Tuning a minibinder against TsaE

The target is TsaE from Leptospirillum, a protein involved in making the tRNA modification threonylcarbamoyladenosine. The site lies toward its C-terminus, where beta strands sit beside a helix. A 78-residue minibinder lays its first strand along the edge of that sheet, pairing backbone to backbone, while its other strands and its helices touch the surface on either side.

The target sequence is: MKCPPDFSTAECGRLLSRRLPPGALVLLEGPTGIGKTEFVRGFLRGLGFAGPVNSPTFVTLQVYEENAWRVFHGDMDRLAGRKEDPEFIETLVHEREISWSFIEWGDTLPLPVRNLFSIVLRVRIAWEGEEFRILTATLEKGEGQEWVGQWGSECRKSLPAD

The starting binder is: MSLHFIFIQNESLNIFISDLDEEDGHVTVIIYDKNGEEIDKKEARTAEELKEILESYLENLPEEVKKVLEEIKKRLSQ

Predicted starting complex, target first:
Amino acid sequence: MKCPPDFSTAECGRLLSRRLPPGALVLLEGPTGIGKTEFVRGFLRGLGFAGPVNSPTFVTLQVYEENAWRVFHGDMDRLAGRKEDPEFIETLVHEREISWSFIEWGDTLPLPVRNLFSIVLRVRIAWEGEEFRILTATLEKGEGQEWVGQWGSECRKSLPAD
Amino acid sequence: MSLHFIFIQNESLNIFISDLDEEDGHVTVIIYDKNGEEIDKKEARTAEELKEILESYLENLPEEVKKVLEEIKKRLSQ
Repeated sequence: MKCPPDFSTAECGRLLSRRLPPGALVLLEGPTGIGKTEFVRGFLRGLGFAGPVNSPTFVTLQVYEENAWRVFHGDMDRLAGRKEDPEFIETLVHEREISWSFIEWGDTLPLPVRNLFSIVLRVRIAWEGEEFRILTATLEKGEGQEWVGQWGSECRKSLPAD
Repeated sequence: MSLHFIFIQNESLNIFISDLDEEDGHVTVIIYDKNGEEIDKKEARTAEELKEILESYLENLPEEVKKVLEEIKKRLSQ
């Protein structure tokens, strides 16, 4: 199914790219097909990335990069054997580049690894019952009261009519 | 760690619930129709007021919303 004309998951991701400080970890929660990869695609479009953006079905960690930035996108079910690998951890928290990390099902990411990030934002997208689609933004770590509220305000103004 | 906002959507309405305004002690609820037009905007100063506002637009509150109400209740109680 194409994205419905309600709130646009991809547009919320694009708008987040304007606000989310570099180095942040975004934990994406929700069932398969709910729009988690669309959220990441939107974020990448907001950074100017025009290439294909796919679900991480065949790789443990997808890396999108341009000269000035890097975005990681992973699924913890695909990363299970690598969660505590020191080289994998160093890849996620690299110090030399502007980066963001999007981890689906990130509750299984060890707390010591999550604690290496200065900002941890949880975005949950869910169907409840047969009638509700819900997006919840929770800042688990870091300071973001001004930018998270502004981001939410922008998302509500960008509700698609199509 | 705290909620910063929630978006609730069904086939008729989109509902935005803001974070608590620390200075004024209220949460803002904004109701949009399916085309994204704002049709209502209310403030709630207690979790009970927030629940009543949401129940005037929704026949049943989703479980995720009930969790948010409990968190907000803790933060709004004096």

Every structure and every effect on binding described here is a computer prediction, not a measurement. Each mutant is made from, and compared with, the best design so far, called the baseline.

What happens with S2L and L58R together? Binder S2, in the opening loop, makes a backbone hydrogen bond with target L139, while L58 in the first helix rests against target F132. The mutant ranks lower and is set aside. It has no reliable modelled pose, but one plausible cost is placing charged arginine where leucine met an aromatic ring.

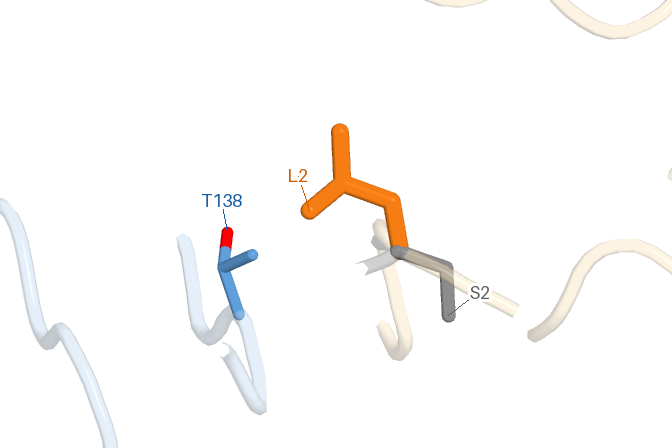
S2L near target T138, with the old side chain in gray, the new one in orange and the target in blue. Here and below, any dashes link polar atoms that lie close in one sampled model; some don't hold up in repeat predictions, and the text doesn't count them.

How do Q9N and E11Q fare? Binder Q9, in the first strand, pairs with the backbone of target R133 and touches target D6 and F7; loop residue E11 only grazes target E131. The pair is predicted to be harmless, and the baseline stays. The shorter N9 keeps the backbone bond but loses the other contacts. A few more disappear elsewhere, suggesting that this interface tolerates some loosening.

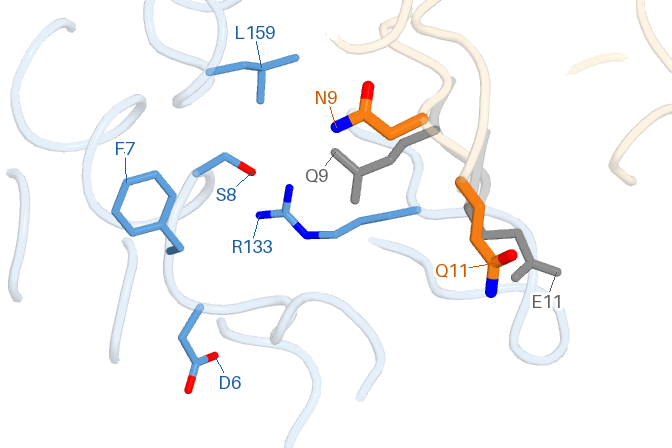
Q9N and E11Q with target D6, F7, S8, R133 and L159.

Does E63Q make a difference? Binder E63, in the second helix, hydrogen-bonds to target E128 through its backbone. The mutant ranks about level and is not kept. Glutamine preserves that bond and also leans against E128, so removing a negative charge here seems to buy little.

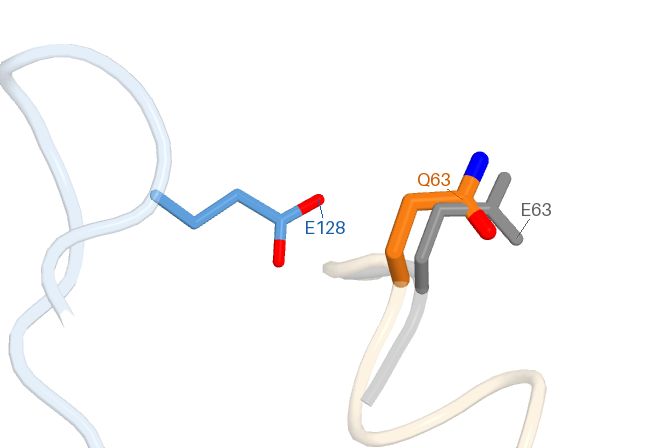
E63Q beside target E128.

What about F5W with L20Q? Binder F5 pairs with the backbone of target A137 and sets its ring between sheet and helix, among target L135, A137, V148, W151 and G152. Loop residue L20 has no lasting target contact. The combination is predicted to stabilize the complex and becomes the baseline.

W5 keeps the old contacts, reaches target C155 and hydrogen-bonds to the backbone of target V148, as tryptophan's ring NH allows. Q20 touches target G149, and the backbone bond to target L139 passes from binder S2 to L3. A fuller pocket could explain the gain, as could a more polar loop, and this mutant cannot separate the two.

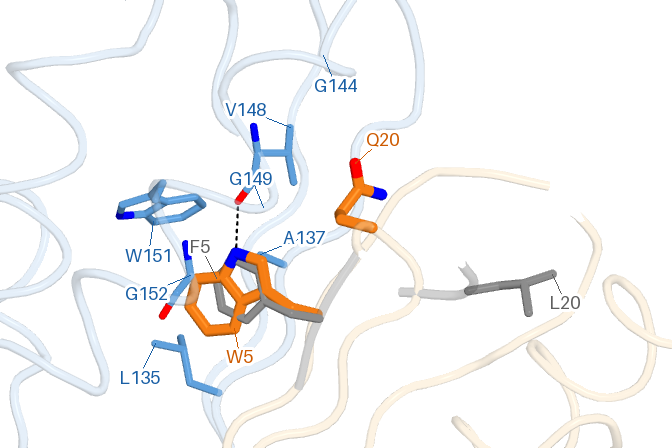
F5W and L20Q with target L135, A137, V148, G149, W151 and G152.

What do L3F and W5P do? Binder L3 pairs with target L139 and touches both it and G144, while W5 occupies the pocket just described. This mutant ranks far lower and is dropped. No dependable pose emerges. Proline is the likelier culprit, since it lacks the backbone NH used in strand pairing and would leave much of the pocket empty, though F3 may contribute.

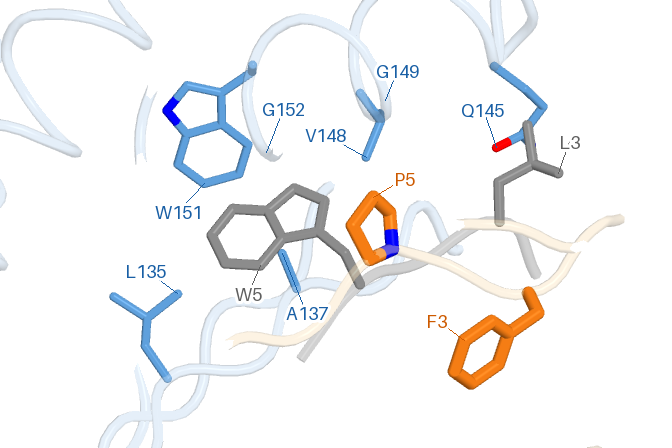
W5P and L3F with target L135, A137, Q145, V148 and W151.

How does Q9M compare? In this baseline, binder Q9 contributes just its backbone bond with target R133. The replacement is predicted to be harmless but is not adopted. Methionine keeps the bond and lies against target P5, D6 and F7, contacts that apparently add little.

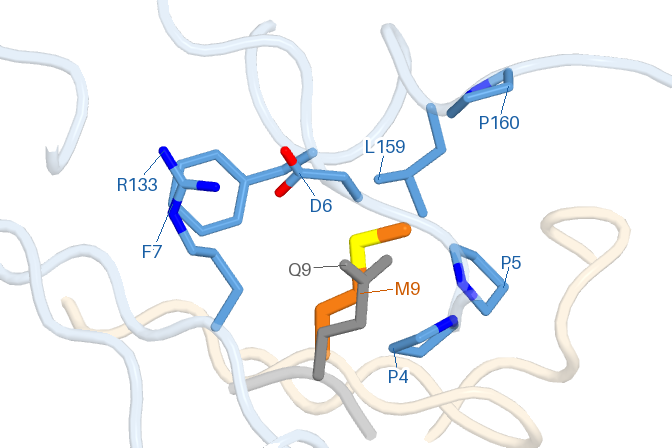
Q9M among target P5, D6, F7, R133 and P160.

What follows from L3A? The binder's leucine touches target L139 and G144 and shares a backbone bond with L139. The ranking hardly moves, so leucine stays. Alanine holds the same bond and settles against target Q145 and V148, which suggests that a large side chain is optional here.

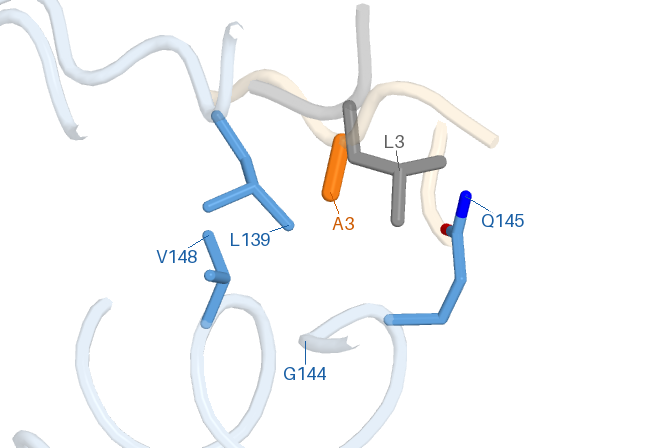
L3A with target L139, G144, Q145 and V148.

And H4L combined with I8Y? Both lie in the binder's first strand, H4 against target T138 and I8 against target I134. Together they are predicted to destabilize the complex severely, and neither is kept. There is no trustworthy pose to inspect. Tyrosine may be too bulky for its place, or leucine may suit the neighbouring threonine poorly.

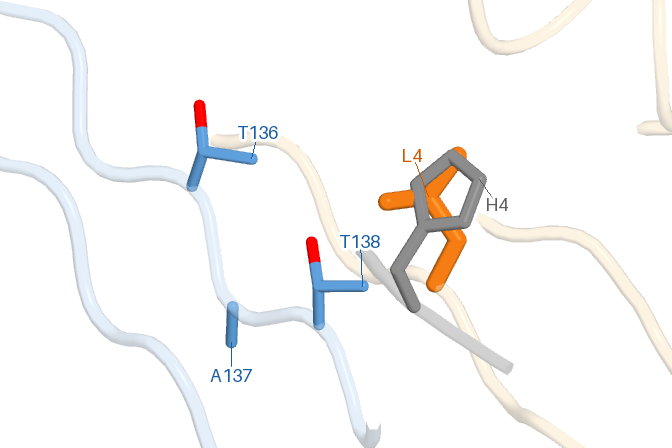
H4L laid onto the earlier design's pose, with target T136, A137 and T138.

What is the effect of I6S alone? Binder I6, midway along the first strand, now only brushes target I134, L135 and T136. The mutant ranks higher and becomes the baseline. Serine makes just glancing contact with target L135 and T136, while binder H4 loses its packing against target T138 and binder P62 parts from target I134. These contacts do not explain the gain; perhaps a small polar group fits more easily than a poorly packed hydrophobic one.

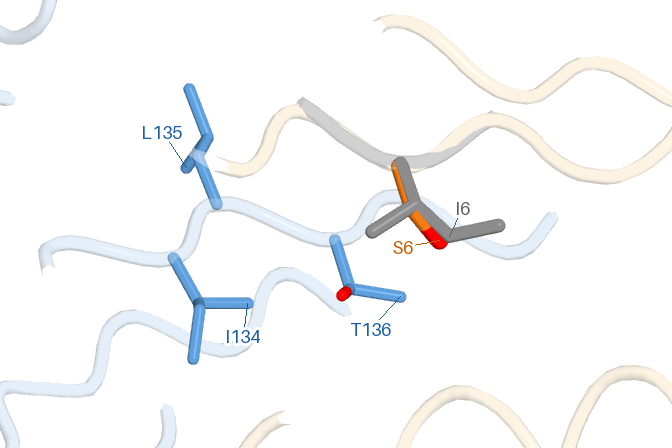
I6S opposite target I134, L135 and T136.

Does F16Y change anything? Binder F16, on the second strand, covers G152 and R156 of the target helix. The added hydroxyl is predicted to be harmless, and the baseline is unchanged. Tyrosine meets the same residues, so the ring common to both probably does the work.

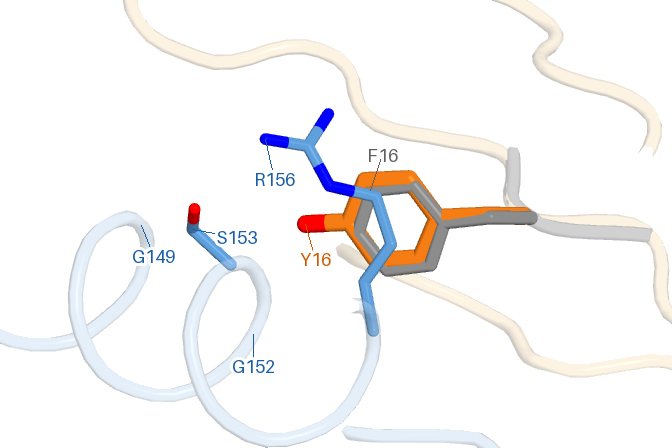
F16Y against target G149, G152, S153 and R156.

Where does E63D land? Binder E63 still offers its backbone to target E128. This mutant ranks alongside the baseline and is not carried forward. Aspartate retains the hydrogen bond while bringing its negative charge close to that of E128. Taken with E63Q, this suggests that the backbone matters more here than the charge.

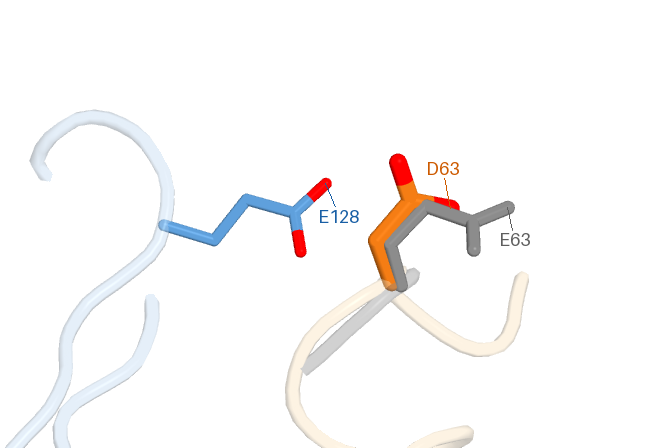
E63D next to target E128.

What comes of F7V with E64I? Binder F7 currently makes only a backbone bond with target L135. Binder E64, in the second helix, lies against target A126, E128 and I134, with a backbone bond to E128. The pair is predicted to be helpful, and both replacements enter the baseline.

The backbone bonds survive. V7 nestles against target R156 and L159, and I64 adds target W127, F132 and R133 to the old neighbours. Binder H4 also gains a hydrogen bond to the backbone of target A137, and S6 settles against target T136. Valine favors strands, and isoleucine should suit this largely nonpolar patch better than glutamate, so either or both may be responsible.

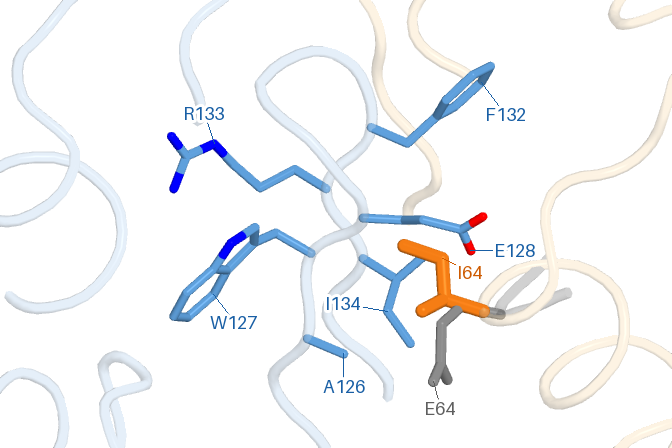
E64I with target A126, W127, E128, F132, R133 and I134.

What if V7F and Q20L restore two starting residues? Binder V7 pairs with target L135 and touches R156 and L159, whereas Q20 now has no persistent target contact. The mutant ranks lower, so V7 and Q20 remain.

Phenylalanine keeps valine's contacts and also reaches target C155 and the target's own F7, while L20 stays off the interface. Hydrogen bonds around binder L3 and H4 rearrange, and those to target L139 and T138 are lost. The larger ring may nudge the strand, though a hydrophobic residue back in the loop could also carry a cost.

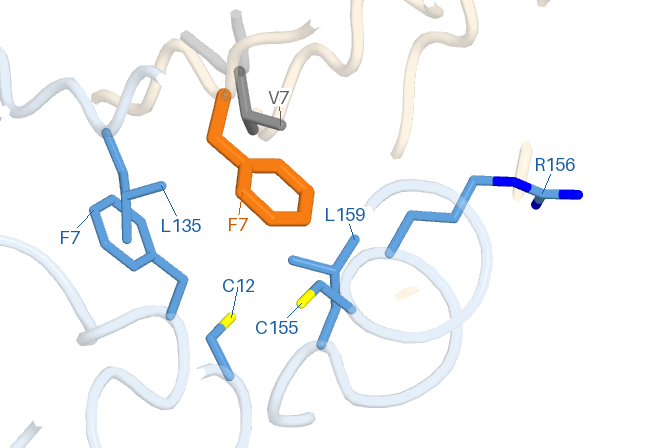
V7F among target F7, L135, C155, R156 and L159.

How about V7T and N10M? Binder V7 sits against target R156 and L159, and N10, at the end of the first strand, touches target F132. These replacements are predicted to be very harmful and are discarded. The binder cannot be placed with confidence. Threonine resembles valine in shape but would bring a hydroxyl near target L159, and losing asparagine could disturb the turn after the strand; neither idea is tested alone.

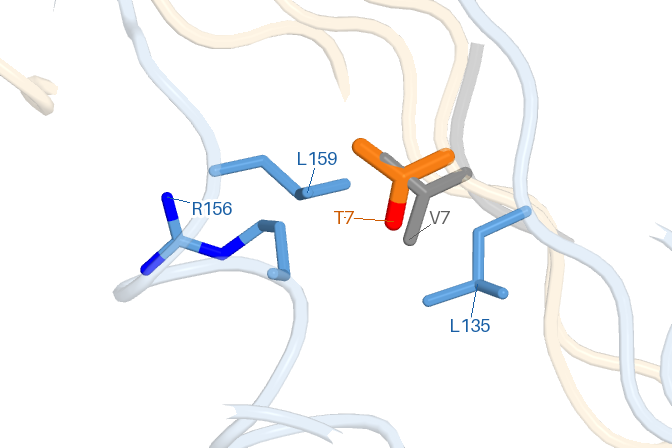
V7T laid onto the earlier design's pose, with target L135, R156 and L159.

What does W5F do by itself? Binder W5 fills the pocket between sheet and helix, reaching target C155 and bonding to the backbone of target V148. The reversal is predicted to be harmless, though the baseline keeps tryptophan. Phenylalanine gives up those interactions and retains the rest, while binder E71 gains a hydrogen bond to target T136. Either ring appears adequate in this background, which cautions against crediting the earlier gain to F5W alone.

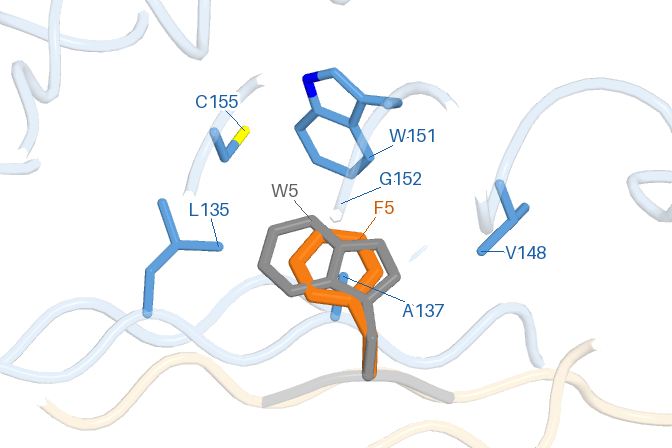
W5F with target L135, A137, V148, W151, G152 and C155.

Where do Q9W and E11Y lead? Binder Q9 pairs with target R133 and touches P160, while E11 skims target E131. The mutant ranks far lower and is rejected. The binder shifts to a different pose, in which W9 loses the R133 bond and merely grazes target E65, and Y11 finds no stable partner. Since asparagine and methionine were tolerated at position 9, the trouble may be aromatic bulk at one or both sites near the turn.

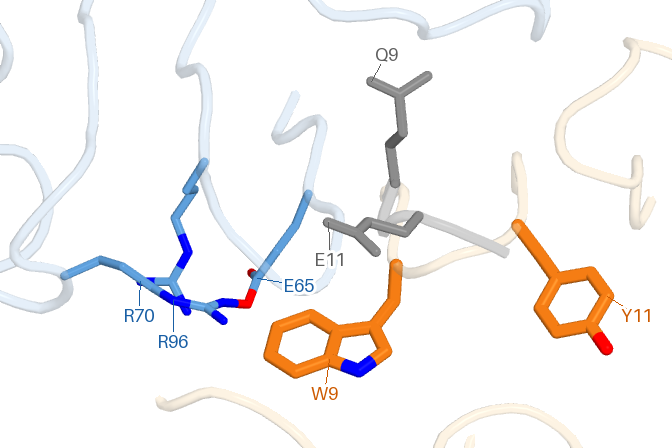
Q9W and E11Y, with the old binder laid onto the new pose near target E65, R70 and R96.

Does K34N matter? Binder K34 sits in a loop, in faint contact with A161 and D162 at the target's tail. The ranking is essentially unchanged, and lysine stays. Asparagine makes no sustained contact, so any attraction between the lysine and that acidic tail probably counts for little.

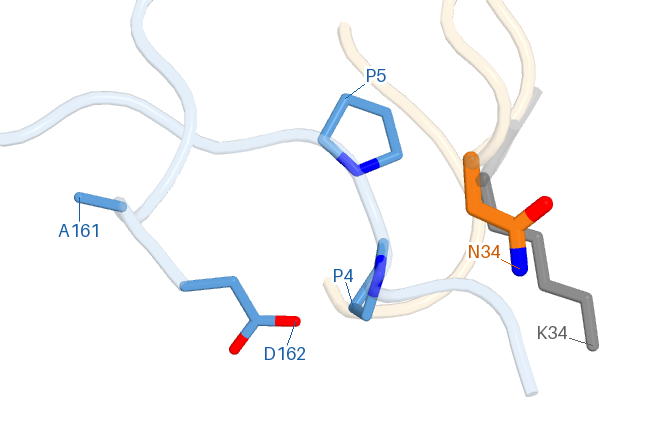
K34N with target P4, P5, A161 and D162.

How does H4Y fare? Binder H4 hydrogen-bonds to target T138 and to the backbone of target A137. The replacement is predicted to neither stabilize nor destabilize the complex appreciably, and it is not kept. Tyrosine trades those bonds for contact with target T136, binder S6 gains a hydrogen bond to the same threonine, and binder I64 loses touch with target R133. The gains and losses may roughly cancel.

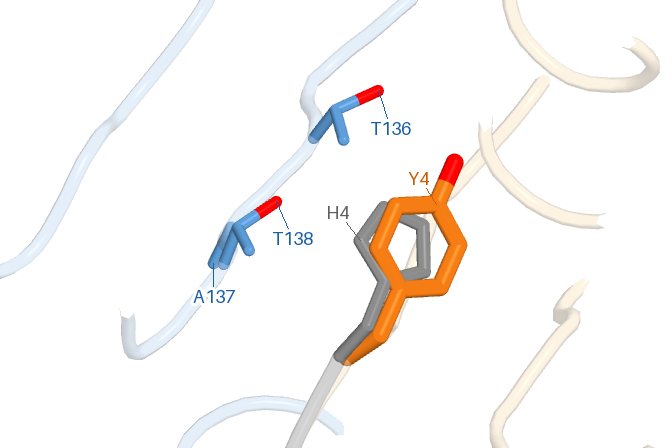
H4Y beside target T136, A137 and T138.

The best design overall carries F5W, I6S, F7V, L20Q and E64I. It ranks far higher than the starting binder, and its interface is modelled with confidence.

Its sequence is: MSLHWSVIQNESLNIFISDQDEEDGHVTVIIYDKNGEEIDKKEARTAEELKEILESYLENLPEIVKKVLEEIKKRLSQ

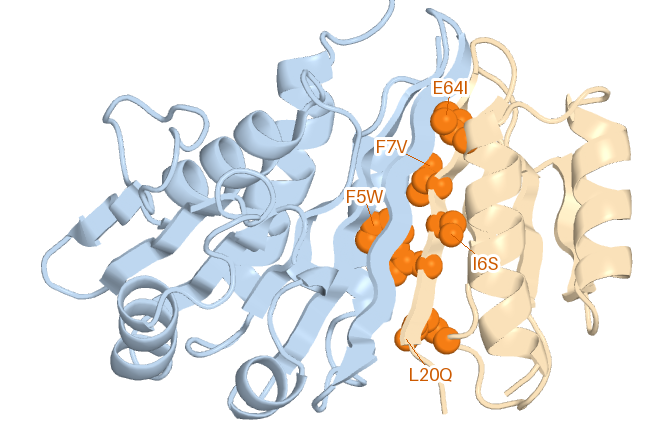
The whole final complex, with the target in pale blue, the binder in pale orange and the side chains that differ from the start as orange spheres.

For this target, the predictions favor a binder strand that extends the sheet, with binder positions 3, 5, 7 and 9 pairing with the backbones of target L139, A137, L135 and R133. Position 5 suits an aromatic ring, either tryptophan or phenylalanine, in the pocket by target V148 and W151. Position 6 does better with serine than isoleucine, the only gain traced to a single replacement. Valine at 7, polar glutamine at 20 and isoleucine at 64, against target A126, F132 and I134, also belong to the favored design, although each arrived with a partner.

Elsewhere the models allow some latitude. Binder position 16 covers the target helix with phenylalanine or tyrosine, position 63 keeps its backbone bond to target E128 with each side chain tried, and positions 3, 4, 9 and 34 accept some variation. The predictions argue against proline in the pairing strand, and against the combinations that put aromatic bulk at 8 or at 9 and 11, phenylalanine or threonine at 7, or arginine at 58. Each of those warnings comes from a double mutant, so it applies most firmly to the pair that was tried.